A binder for this site has to cover exposed hydrophobic side chains on several helices while accommodating the charged residues among them. The target is an HTH marR-type domain-containing protein from an unclassified Sphingorhabdus, and the binder is a 67-residue minibinder with two helices at the interface.

Target sequence: MSRAAAASLGELNRGLAKIGLRHSDVSLLILVQANPRITQSDAGKLLDIQRANMVPLVSRLLELSLISKEPVDGRSQGLLLTSKGKKILKEAQAVVDHHEVKLLLSIPERLRPHLLPILHALWDSGRSKTG

Starting binder: SPSIEAVARFGYRQHFAEALEDLREVLRRDPDADPDDPDVVRALESGVEPGRRFFSAARRQLERLRQ

Backbone model:
Amino acid sequence: MSRAAAASLGELNRGLAKIGLRHSDVSLLILVQANPRITQSDAGKLLDIQRANMVPLVSRLLELSLISKEPVDGRSQGLLLTSKGKKILKEAQAVVDHHEVKLLLSIPERLRPHLLPILHALWDSGRSKTG
Amino acid sequence: SPSIEAVARFGYRQHFAEALEDLREVLRRDPDADPDDPDVVRALESGVEPGRRFFSAARRQLERLRQ
């Protein structure tokens, strides 16, 4: 990967690159895990990824044996995670978890309480953590 | 909906991590910065606004698929 392209990646995405993944790869793997047999077209709509960009993304994950295709009906094929895909997704989630913990530990304790209320107020679509 | 929420949460974690990286840089230059410091607030807000956009876009795509 060129130094210019690496310079535009955040630390998290550089960590994912060490296991051979980009953020979009992980996004698709997460979506397929949650929706077995989702079609490429529906996945693209949900990820807001144009068809021209979905084609090489799916082809790449097929070539890496991280996903497979299975007929859903007479005209459509659905995507499934392979065993390798499930394993690499767990590794990607660990990269994200470890990076997040490292960053949180680098923030002084006096500021940490201010992170959680902001996240809850903006991220919680009706769920309450005080439940 | 759980699948859209999971993808949105993953996208938000990237933006949250980037906001924390920005906050770390603010603190490197000013280790005693308070929670009210404009640069601290700005760093935290940079992660919050993209997360809101990800969740809103995900909900709109789910609504389109229902139509």

Nothing here is measured; all structures and binding effects are computed predictions. Each mutant is built on and compared with the incumbent, the best design so far, and all changes are in the binder.

## Mutant 1

Q: Is Y12A+A17M+E21V something I'd regret ordering, binding-wise?

A: Not really; predicted binding is about unchanged, so the incumbent stays. In the first helix, Met17 packs against target His99, Glu100 and Leu103, while Val21 removes a negative charge near target Glu11. Ala12 only grazes target Leu122. These contacts don't explain the lack of gain.

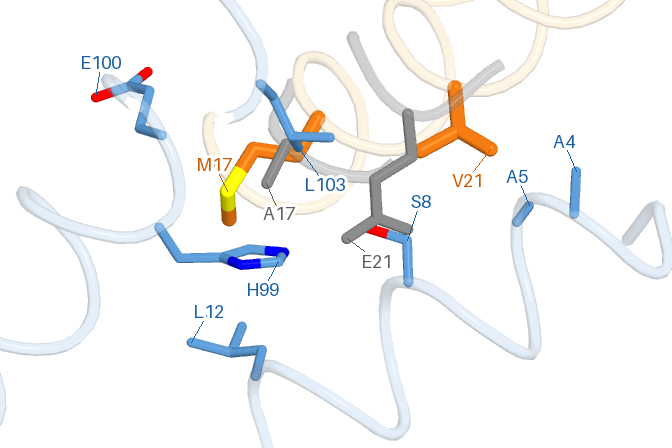
E21V and A17M near target Ser8, His99, Glu100 and Leu103, with old side chains gray, new ones orange and target residues blue. The close-ups each come from a single predicted structure, whose polar contacts are dashed; some don't hold up in repeat predictions, and the text doesn't count them.

## Mutant 2

Q: Is the predicted effect of Q14M+Q61R on affinity positive, negative, or null?

A: Essentially null, and neither is kept. Met14 trades a hydrogen bond to target His23 for added packing against target Leu12, possibly an even exchange. In the second helix, Arg61 touches target Leu46 but loses Lys45.

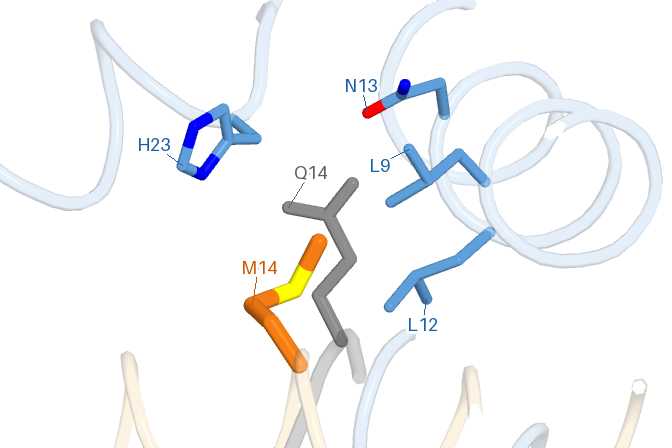
Q14M beside target Leu12 and His23.

## Mutant 3

Q: I would be grateful to learn whether A6P+A17M is expected to keep, gain or lose binding.

A: Likely to gain, and it becomes the incumbent. Ala17 only brushes target His99 and Leu103; the longer, flexible methionine rests against both and against Glu100. Pro6 makes little contact, but nearby binder Ser3 gains a backbone hydrogen bond to target Asn35. Proline may settle the start of the helix, though neither change is tested alone.

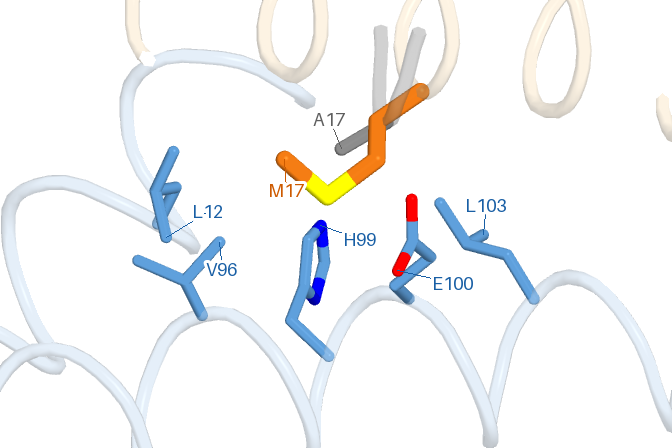
A17M beside target His99, Glu100 and Leu103.

## Mutant 4

Q: Would I regret ordering E18I+R24P, binding-wise?

A: Probably; predicted binding is far worse, with no reliable bound structure. In the incumbent, Glu18 touches target Ala5, and Arg24 lies against target Leu103 and Ser106. Proline this deep into a helix breaks backbone hydrogen bonding, making it the likelier culprit.

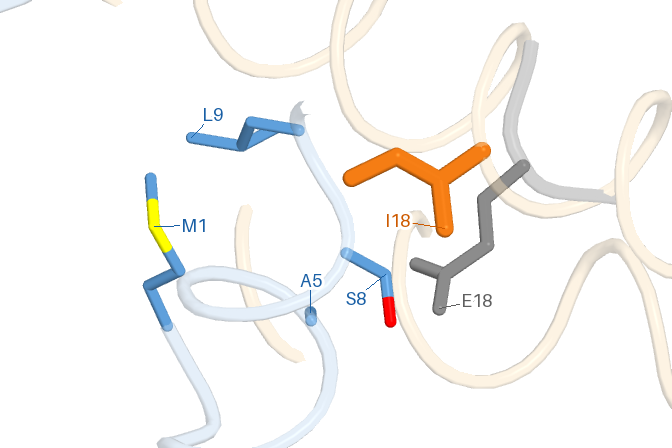
E18I near target Ala5, Ser8 and Leu9.

## Mutant 5

Q: Is the computed effect of I4Y+L20V on affinity positive, negative, or null?

A: Negative, so both are dropped. Tyr4 keeps isoleucine's contact with target Leu46 and adds a hydrogen bond to its backbone, but binder Pro2 and Val7 lose contacts. Val20 exchanges target Leu104 for Ile107, and may be too short to fill that hydrophobic patch as leucine does.

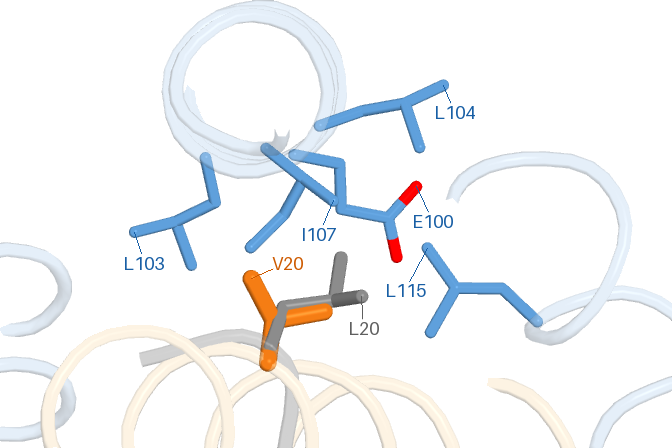
L20V among target Leu103, Leu104, Ile107 and Leu115.

## Mutant 6

Q: Should I expect R9A+E21N+L23F to keep, gain or lose binding?

A: Likely to lose a great deal; no convincing complex emerges. Ala9 removes the long chain lying against target Leu122, Asn21 removes the charge near target Glu11, and Phe23 puts a ring where leucine meets target Ile107. Crowding or the loss of a helix-friendly glutamate could be responsible.

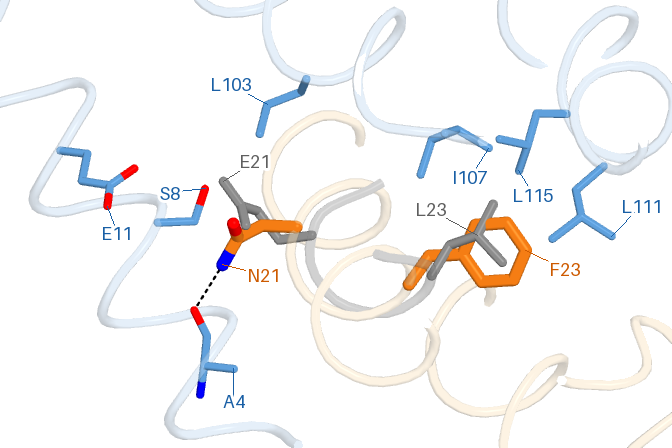
E21N and L23F near target Glu11, Leu103 and Ile107.

## Mutant 7

Q: Is E5D+L23R an order I'd regret, going by predicted binding?

A: Probably; it is far worse, and the binder's placement is uncertain. Glu5 touches target Gly126, and aspartate is shorter and less suited to helices. Arg23 brings a charge to the hydrophobic contact with target Ile107. Both mutants replacing Leu23 fare badly, suggesting that leucine suits this spot.

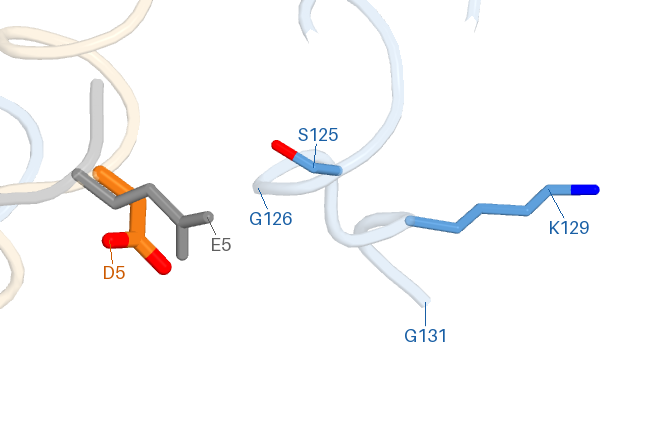
E5D near target Ser125, Gly126 and Lys129.

## Mutant 8

Q: Is the modelled effect of P2L+Q61R on affinity positive, negative, or null?

A: Positive, and both join the incumbent. In the opening loop, Pro2 touches only target Leu46, whereas Leu2 also reaches Asn35 and Ile38. Arg61 adds a hydrogen bond to the backbone of target Leu46 and a contact with Asp48, whose acidity should suit it. Q61R brings no gain in mutant 2, so its value may depend on its surroundings.

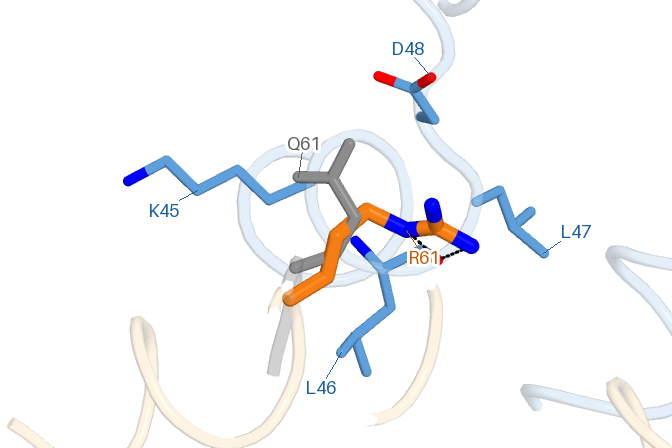
Q61R beside target Lys45, Leu46 and Asp48.

## Mutant 9

Q: Could you tell me whether L2S+R61F is expected to keep, gain or lose binding?

A: Likely to lose heavily. Little Ser2 holds none of leucine's contacts. Phe61 lies against target Lys45 and Leu46, but cannot supply arginine's hydrogen bond and leaves Asp48. Binder Leu65 also lets go of target Asp42, Lys45 and Leu46, so this whole end appears to loosen.

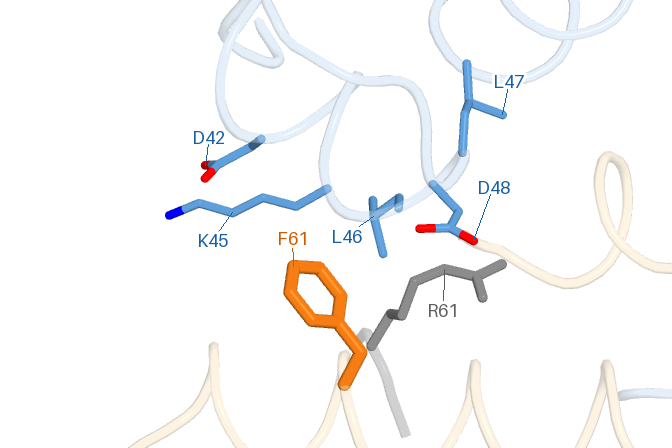
R61F beside target Lys45, Leu46 and Asp48.

## Mutant 10

Q: Is R13F+L65K something I'd regret ordering?

A: Probably; predicted binding falls sharply, leaving no trustworthy complex. Arg13 forms salt bridges with target Asp97 and Glu100, which phenylalanine cannot replace. Lys65 puts a positive charge where leucine meets target Asp42, Lys45 and Leu46. Either could be costly.

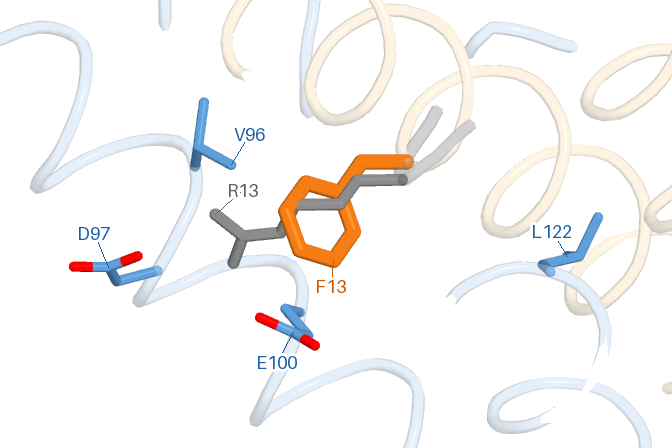
R13F near target Val96, Asp97 and Glu100.

## Mutant 11

Q: Is R13L+A33P predicted to have a positive, negative, or null effect on affinity?

A: Negative. Leu13 loses both salt bridges and scarcely reaches target Val96 and Glu100. In the connecting loop, Pro33 touches target Leu111, but the backbone hydrogen bonds from binder positions 31 and 33 to target Arg110 disappear. A new salt bridge from binder Asp32 to that arginine apparently falls short of compensating.

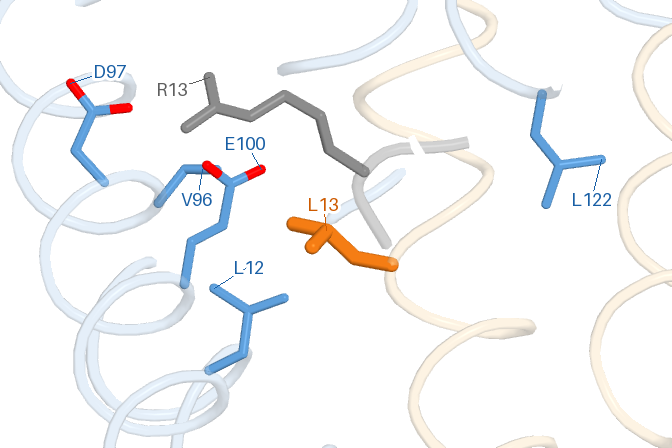
R13L near target Val96, Asp97 and Glu100.

## Mutant 12

Q: I would be grateful to learn whether Q14Y+E18W is expected to keep, gain or lose binding.

A: Likely to keep it, leaving the incumbent in place. Tyr14 gives up the hydrogen bond to target His23 but packs against that residue and Leu9. Trp18 reaches target Met1 and Ala5, where glutamate has no steady partner. Both sites seem to have room for rings without rewarding them.

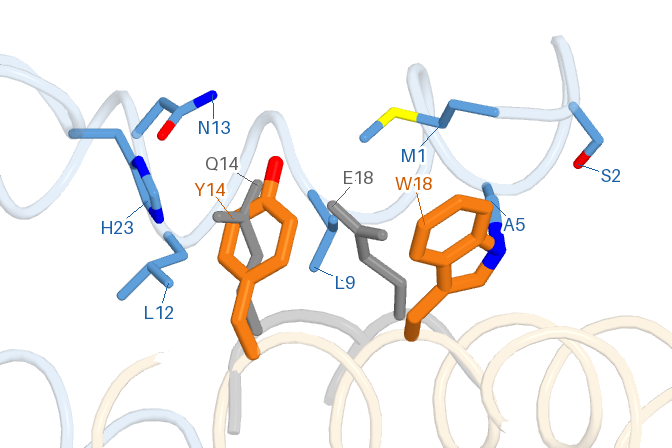
Q14Y and E18W near target Met1, Ala5, Leu9 and His23.

## Mutant 13

Q: Binding-wise, would I regret P6V+Y12F+E18H?

A: Probably; the prediction is far worse, with no dependable binding arrangement. Pro6 only skims target Ile30 and Ala34, Tyr12 rests on target Ala121 and Leu122, and Glu18 has no lasting contact. Since Phe12 retains the ring, the contacts explain little.

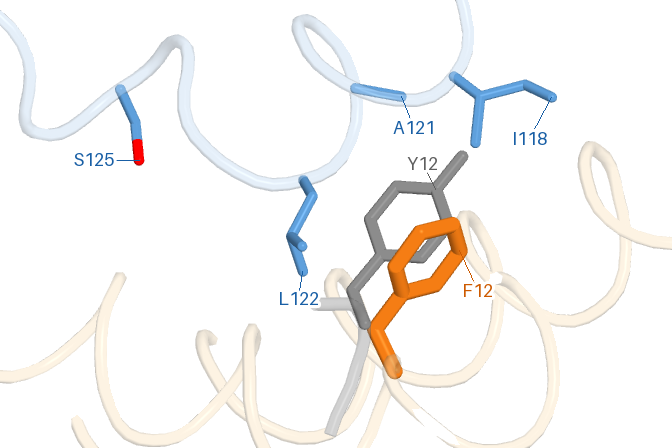
Y12F beside target Ala121 and Leu122.

## Mutant 14

Q: Is the predicted effect of F10V+R24K on affinity positive, negative, or null?

A: Strongly negative. In the first helix, Phe10 nestles among target His23, Val26, Ser27 and Ile30, a surface that valine hardly reaches. Binder Gln14 also loses its hydrogen bond to target His23. Lys24 preserves arginine's charge and its contact with target Ser106, so suspicion falls on the missing ring.

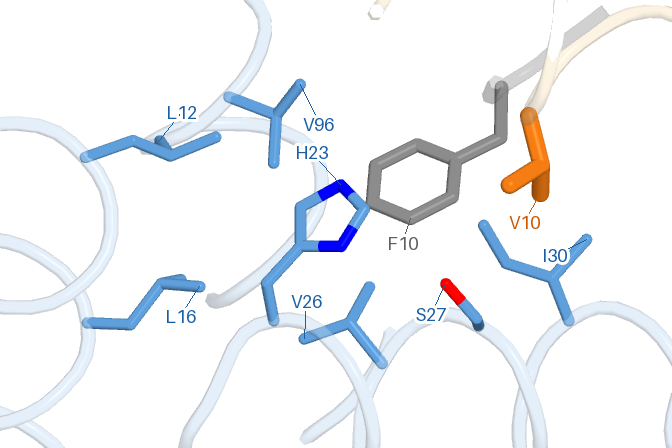
F10V among target His23, Val26, Ser27 and Ile30.

## Mutant 15

Q: Is F10A+Q14I expected to keep, gain or lose binding?

A: Likely to lose. Ala10 retains only a faint touch on target Ile30, and Ile14 meets target His23 without hydrogen bonding. This again suggests that position 10 needs bulk, though the contacts don't explain why the loss is smaller than in mutant 14.

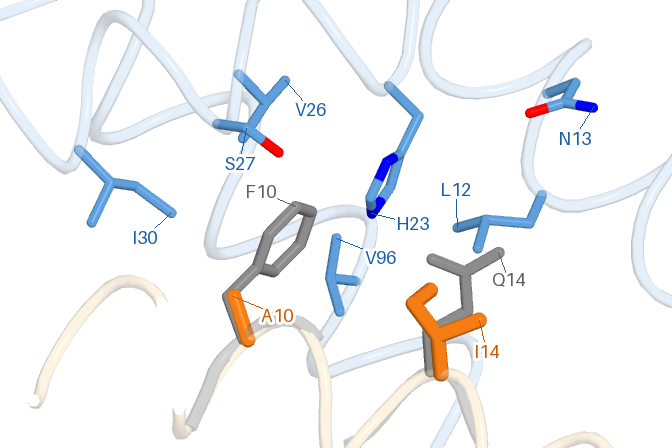
F10A and Q14I near target His23, Val26 and Ile30.

## Mutant 16

Q: Is P6M+A19E something I'd regret ordering, binding-wise?

A: Probably; predicted binding is much worse, and no credible complex forms. Pro6 is only lightly engaged with target Ile30 and Ala34, and Ala19 has no steady target contact. Proline's rigidity may matter, or Glu19 may disturb the binder's fold; the contacts cannot say.

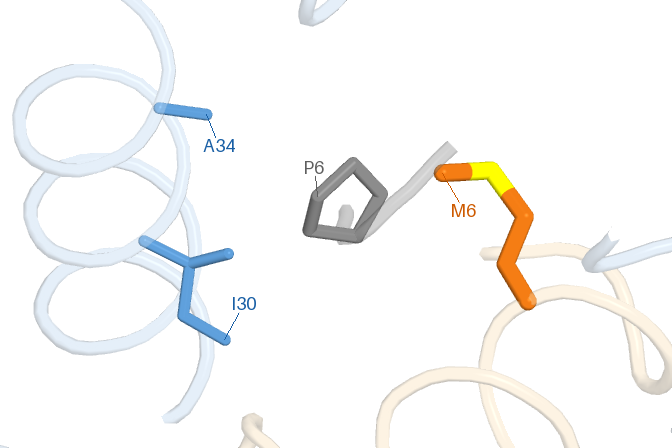
P6M laid onto the incumbent's pose, beside target Ile30 and Ala34.

## Mutant 17

Q: Is the computed effect of F16Y+E18Q+F55V on affinity positive, negative, or null?

A: Strongly positive, and all three are kept. Tyr16 retains phenylalanine's contacts with target Glu100, Ile118 and Leu119 but loses Leu104. Gln18 sheds a charge and grazes target Ala7. In the second helix, Phe55 presses against target Ser125 and Gly126, while Val55 only brushes Ser125. Relief of crowding is conceivable, but the contacts neither explain the gain nor single out a change.

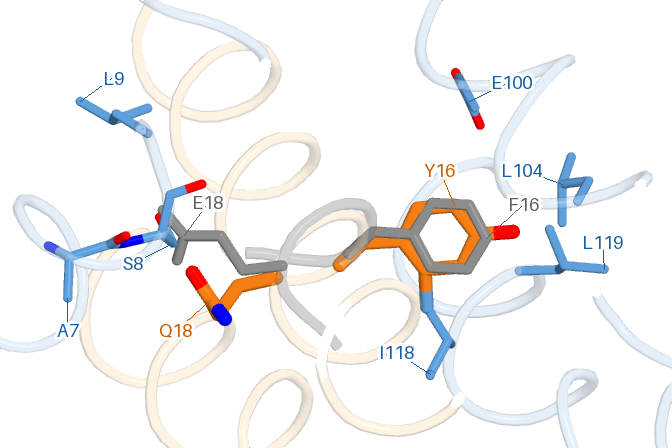
F16Y and E18Q near target Ala7, Glu100, Ile118 and Leu119.

## The resulting design

Mutant 17 is the best overall, carrying P2L+A6P+F16Y+A17M+E18Q+F55V+Q61R. It is predicted to bind far better than the starting design, with a confidently modelled interface.

Final binder: SLSIEPVARFGYRQHYMQALEDLREVLRRDPDADPDDPDVVRALESGVEPGRRFVSAARRRLERLRQ

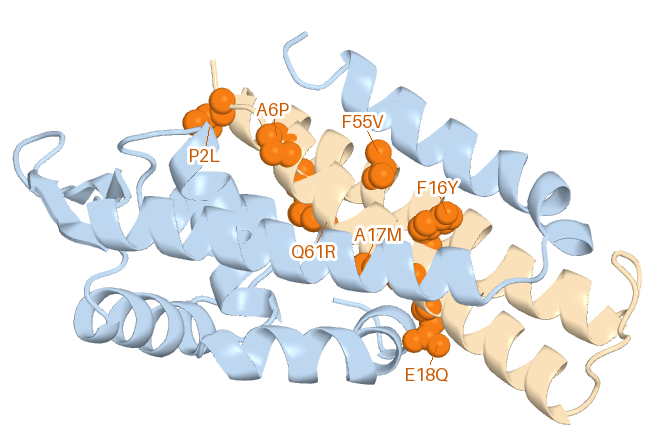
The final complex, with the target pale blue, the binder pale orange and side chains that differ from the start as orange spheres.

## What the target wants

The predictions favor a first helix with substantial hydrophobic side chains: Phe10 against target His23, Val26, Ser27 and Ile30; Tyr16 against target Ile118 and Leu119; Met17 against target His99 and Leu103; Leu20 against target Leu103, Leu104 and Leu115; and Leu23 against target Ile107. Among them, binder Arg13 supplies a positive charge for target Asp97 and Glu100.

At the edges, they favor binder Leu2 near target Ile38, Pro6 early in the helix, and a connecting loop whose backbone hydrogen-bonds to target Arg110. Around target Leu46, they favor a hydrogen-bond donor at binder position 61 and leucine at 65. Binder position 14 appears more tolerant.

They disfavor shrinking binder positions 2, 10 or 20, making 13 or 61 hydrophobic, putting charge or a ring at 23, and placing proline at 24. Because every mutant combines changes, each of these preferences is an inference.